User: The target is a DUF6086 family protein from Streptomyces.

Target sequence: MSYTFDIGDDTLWGPVDSVARIFLGTVRTLSEEYRVPSGVGDDLMGMVEIDPAEFAGFVQRVLAERASSLHPYKDMLLDGVLPILIALADRGRMGVTGRTPEEHAYLEGVRARKLPMLAPGD

Starting antibody Fv: VH: EVQLVQSGAEVKKPGESLKISCKGSGYTSTKPFIGWVRQMPGKGLEWMGIIAVKDSDTRYSPSFQGQVTISADKSITTAYLQWSSLKASDTAMYYCARIENDVYPKILHWGQGTLVTVSS VL: DIVMTQTPLSSPVTLGQPASISCRSSQSISSYYGSSSLYWLQQRPGQPPRLLIYENYRRASGVPDRFSGSGAGTDFTLKISRVEAEDVGVYYCMQFVNDVATFGGGTKVEIK

Expert: The structures and outcomes discussed here are all computed predictions, untested by experiment.

User: Numbering each chain sequentially, with H: for heavy, L: for light and no prefix for the target, what does H:Arg59Tyr + L:Phe96Tyr do?

Expert: H:Arg59 in CDR-H2 rests against Met45, and L:Phe96 in CDR-L3 against Leu44. The modelled interaction gets weaker, so the starting design remains the reference. No reliable pose emerges. The fit around these two hydrophobic residues may suffer, but neither substitution can be blamed alone.

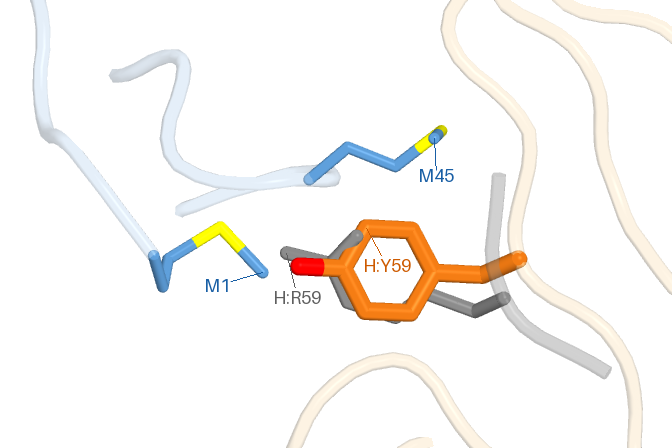
H:Arg59Tyr near Met1 and Met45, with the old side chain gray, the new one orange and target residues blue. Throughout, dashed lines are the polar contacts of just the one model drawn; the text follows the consensus of the predictions, so the two can differ.

User: What about L:Gly34Asp?

Expert: This CDR-L1 glycine only grazes Arg28. Predicted binding is about unchanged, and the reference stays. The aspartate finds no lasting partner, while L:Tyr33 loses contact with Leu24.

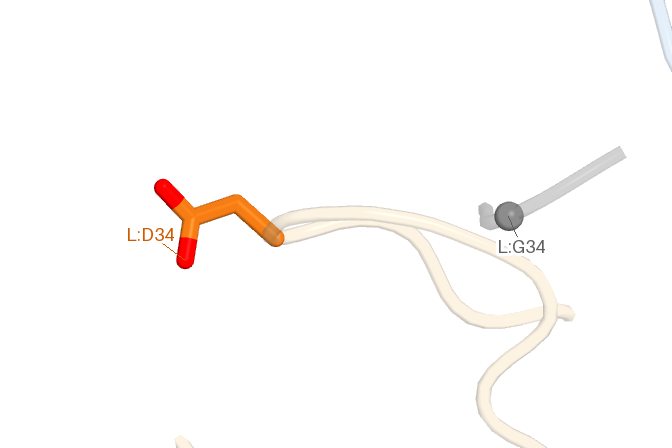
L:Gly34Asp, with the old binder overlaid on the new pose and no target residue near enough to draw.

User: And H:Lys31Asn?

Expert: H:Lys31 in CDR-H1 forms salt bridges with Asp6 and Glu49 and a hydrogen bond to the Gly8 backbone. The modelled interaction becomes much weaker, and the mutant cannot be placed with confidence. A shorter, neutral asparagine probably cannot replace a positive charge linking two carboxylates.

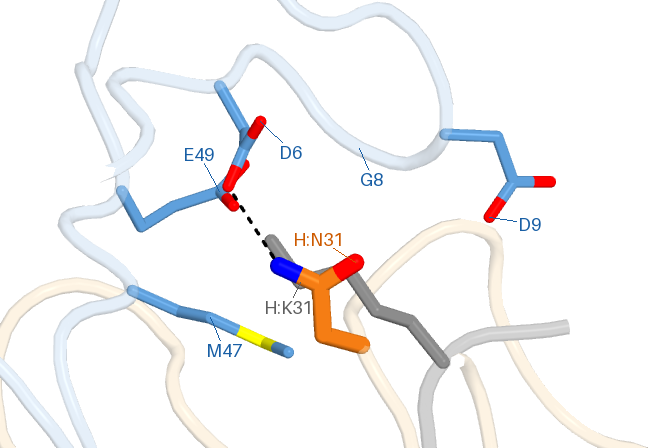
H:Lys31Asn beside Asp6, Gly8, Asp9 and Glu49.

User: How does H:Ile50Ala + H:Asp55Ser fare?

Expert: In CDR-H2, H:Ile50 lies against Met45, while H:Asp55 just brushes Met47. The pair weakens the modelled interaction and leaves the pose uncertain. Alanine may remove hydrophobic support for Met45, though its effect is not separated from the serine's.

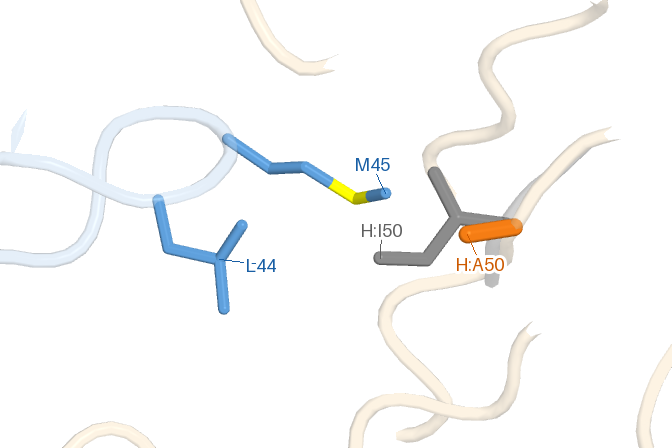
H:Ile50Ala beside Leu44 and Met45.

User: What happens with L:Tyr33Leu + L:Ser37Lys?

Expert: In CDR-L1, L:Tyr33 touches Leu24 and Asp42, and L:Ser37 has no stable contact. The modelled interaction gets stronger, making this mutant the reference. Leucine keeps both contacts and adds Gly41, while lysine hydrogen-bonds to the Asp43 backbone. L:Tyr32 gains a hydrogen bond to Arg21, and H:Ser29 loses one to Asp9. A compact hydrophobic group and a positive charge near two aspartates could both contribute.

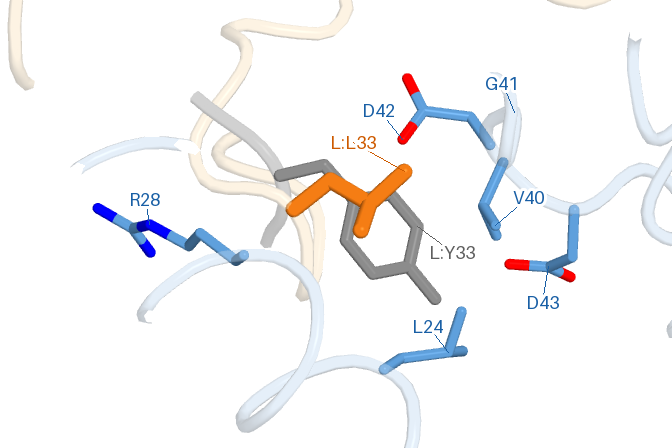
L:Tyr33Leu among Leu24, Arg28, Gly41 and Asp42.

User: What does L:Asp99Tyr do?

Expert: L:Asp99 in CDR-L3 touches Met45 and hydrogen-bonds to its backbone, but sits near the similarly charged Asp43. The predicted interaction is far weaker, with no dependable pose. Any relief of repulsion is perhaps outweighed by a bulky ring disrupting that backbone bond.

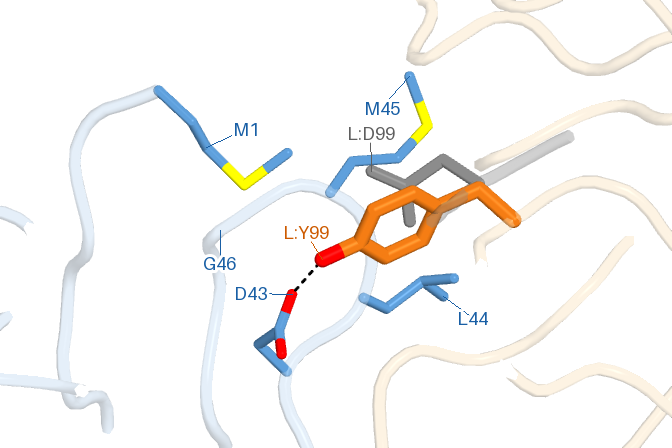
L:Asp99Tyr near Asp43, Leu44 and Met45.

User: And H:Val103Pro + L:Ser35Arg?

Expert: H:Val103 in CDR-H3 touches Gly41 and shares a backbone hydrogen bond with Asp42, to which L:Ser35 also bonds. Together the substitutions strengthen the modelled interaction, and both enter the reference. Proline keeps the backbone bond. Arginine forms a salt bridge with Asp42 and a hydrogen bond to the Val40 backbone, and the acidic L:Glu55 no longer sits close to Asp42. Better charge matching is a plausible reason, although proline may contribute too.

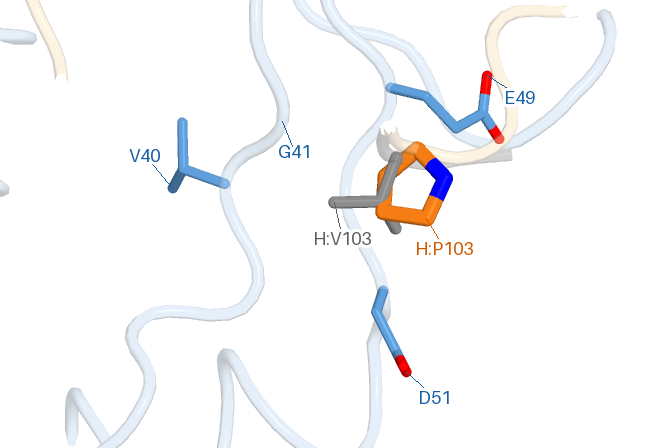
H:Val103Pro with Val40, Gly41, Glu49 and Asp51.

User: What about L:Gly34Glu + L:Arg35Val?

Expert: The glycine skims Arg28, and the arginine holds Asp42 and Val40. Predicted binding gets weaker. Glutamate makes a salt bridge with Arg28 but approaches the negative Glu32, valine has no steady partner, and L:Leu33 loses Leu24 and Val40. The new bridge apparently cannot offset these combined costs.

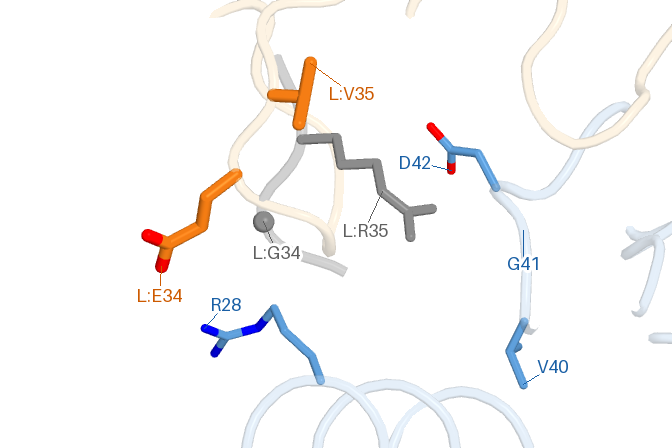
L:Gly34Glu + L:Arg35Val near Arg28, Val40 and Asp42.

User: How about L:Tyr32Phe + L:Leu33Asp?

Expert: L:Tyr32 leans on Arg21 and Leu24 in a target helix, and L:Leu33 meets Leu24, Val40, Gly41 and Asp42. The modelled interaction weakens. Both new residues touch Arg28, but the aspartate lies near Asp42, and L:Arg35 and L:Lys37 lose their bonds to the target backbone. Charge repulsion and lost hydrophobic contact are likely causes, with phenylalanine's share unknown.

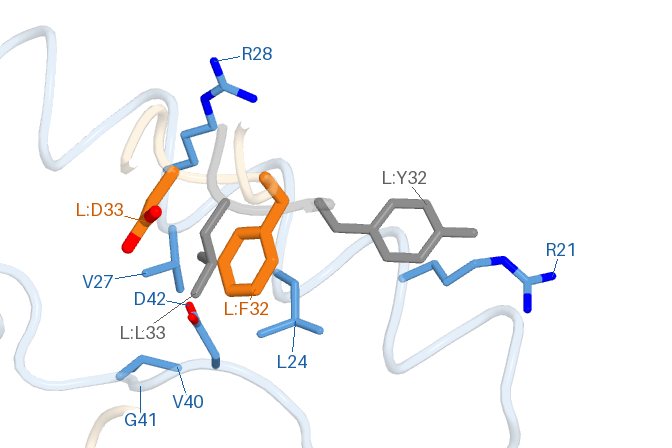
L:Tyr32Phe + L:Leu33Asp among Arg21, Leu24, Arg28 and Asp42.

User: What does L:Lys37His do?

Expert: The lysine donates a hydrogen bond to the Asp43 backbone. With histidine, the modelled interaction is weaker. The ring scarcely reaches Asp42, and the contact between H:Ile99 and Leu44 disappears. This acidic stretch probably prefers a long, positive side chain to a shorter, mostly neutral one.

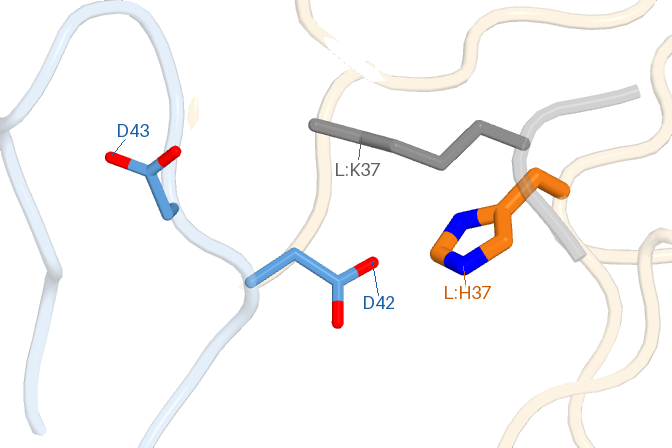
L:Lys37His beside Asp42 and Asp43.

User: And L:Leu33Phe + L:Asp99Ser?

Expert: The leucine sits against Leu24 and Val40 through Asp42, and the aspartate touches Met45 and bonds to its backbone. Predicted binding weakens. Phenylalanine lands on a different target patch, comprising Ser31, Arg35, Val36 and Pro37, while serine keeps only the backbone bond. The ring may be too large for leucine's site, though either substitution could be responsible.

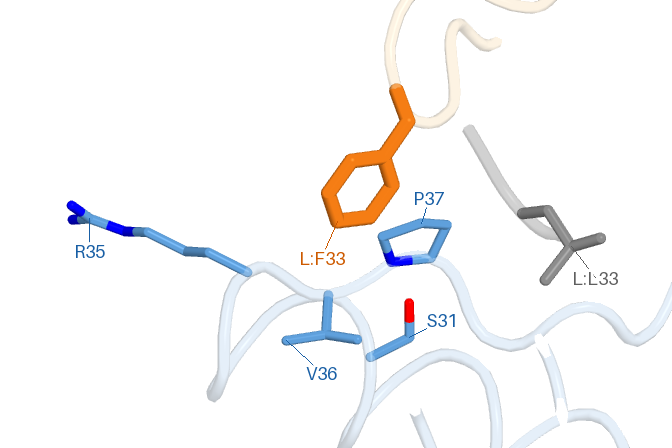
L:Leu33Phe near target Ser31, Arg35, Val36 and Pro37, with the old binder overlaid on the new pose.

User: What happens with H:Asn101His + L:Leu33Ile?

Expert: H:Asn101 in CDR-H3 touches Leu44 and bonds to the backbones of Asp42 and Met47, while L:Leu33 spans Leu24 and Val40 through Asp42. The result is a weaker modelled interaction. Histidine preserves the asparagine's contacts, but isoleucine misses Val40, and L:Arg35 loses its salt bridge and backbone bond. Branching nearer the main chain may unsettle CDR-L1, although histidine cannot be ruled out.

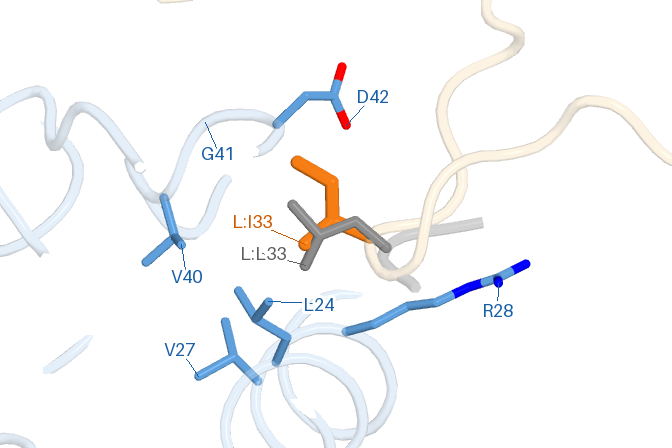
L:Leu33Ile among Leu24, Val40, Gly41 and Asp42.

User: What about L:Leu33Tyr?

Expert: This restores the starting residue where leucine contacts Leu24 and Val40 through Asp42. The modelled interaction gets weaker. Tyrosine makes no persistent contact, and its neighbors L:Ser31, L:Tyr32 and L:Arg35 each lose an interaction. This single substitution shows that leucine itself matters in the current loop, probably through its shape.

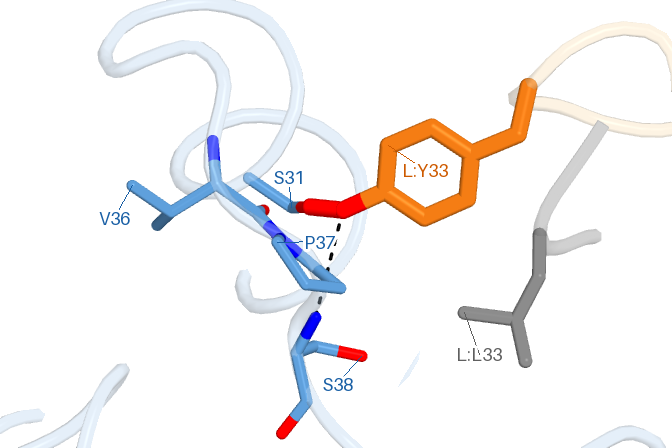
L:Leu33Tyr near target Ser31, Val36, Pro37 and Ser38, with the old binder overlaid on the new pose.

User: How does L:Tyr32Ile fare?

Expert: The tyrosine rests on Arg21 and Leu24. The modelled interaction becomes much stronger, and this mutant is now the reference. Isoleucine touches the same residues and L:Leu33 gains Arg28, while H:Pro103 and L:Lys37 lose their hydrogen bonds to the target backbone. A smaller aliphatic group may fit the helix better, but the contacts alone do not explain so large a gain.

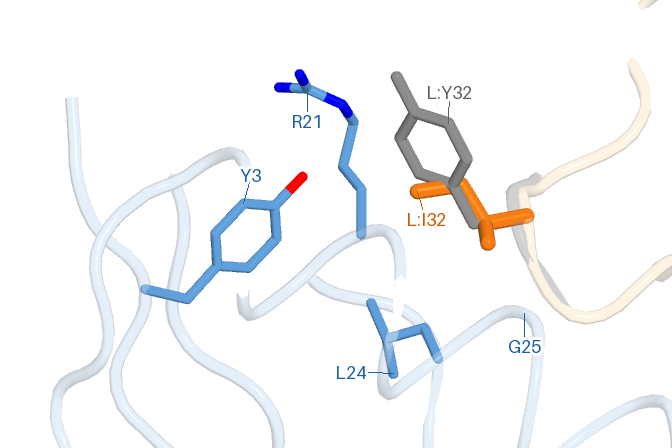
L:Tyr32Ile beside Tyr3, Arg21, Leu24 and Gly25.

User: And L:Gly34Ala?

Expert: The glycine makes only glancing contact with Arg28. Predicted binding is far weaker, so the reference stays. Alanine settles against Arg28, the L:Ile32 backbone bonds to that residue, and L:Arg35 loses its close packing with Asp42. The loop may shift, but the size of the loss is unexplained, since aspartate is tolerated here in the starting design.

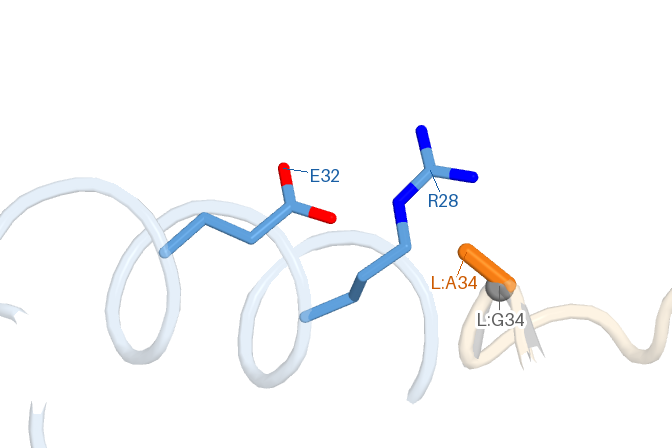
L:Gly34Ala near Arg28 and Glu32.

User: Which design is best overall?

Expert: It carries H:Val103Pro + L:Tyr32Ile + L:Tyr33Leu + L:Ser35Arg + L:Ser37Lys. Its interface is confidently predicted, and its modelled interaction is much stronger than the starting design's.

Final sequence: VH: EVQLVQSGAEVKKPGESLKISCKGSGYTSTKPFIGWVRQMPGKGLEWMGIIAVKDSDTRYSPSFQGQVTISADKSITTAYLQWSSLKASDTAMYYCARIENDPYPKILHWGQGTLVTVSS VL: DIVMTQTPLSSPVTLGQPASISCRSSQSISSILGRSKLYWLQQRPGQPPRLLIYENYRRASGVPDRFSGSGAGTDFTLKISRVEAEDVGVYYCMQFVNDVATFGGGTKVEIK

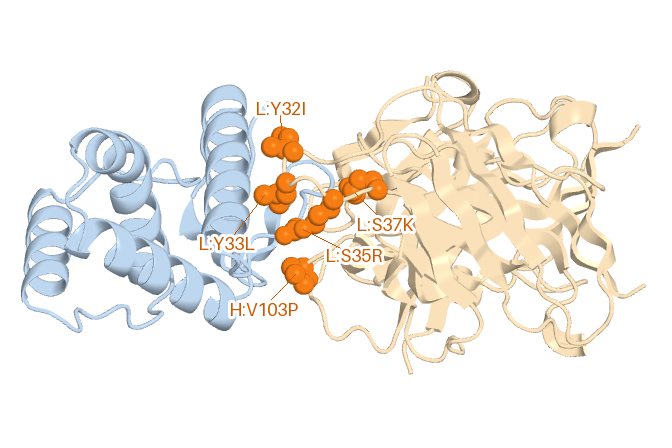
The final complex, with the target pale blue, the binder pale orange and side chains that differ from the start as orange spheres.

User: What does this target want from a binder?

Expert: The predictions favor keeping Leu44 and Met45 surrounded, largely by hydrophobic side chains. H:Phe33 touches both, H:Ile99 and L:Phe96 meet Leu44, and H:Ile50 and H:Arg59 meet Met45. Small polar residues, H:Asn101 and L:Asp99, bond to the nearby backbone.

They also favor long, positive side chains facing the acidic patches: H:Lys31 at Asp6 and Glu49, and L:Arg35 and L:Lys37 around Asp42. Against the helix bearing Leu24, the aliphatic L:Ile32 and L:Leu33 each do better than tyrosine.

The clearest things to avoid are asparagine at H:31, histidine at L:37, tyrosine at L:99 and alanine at L:34. Paired substitutions also caution, less firmly, against replacing L:Arg35 or putting aspartate, phenylalanine or even isoleucine at L:33.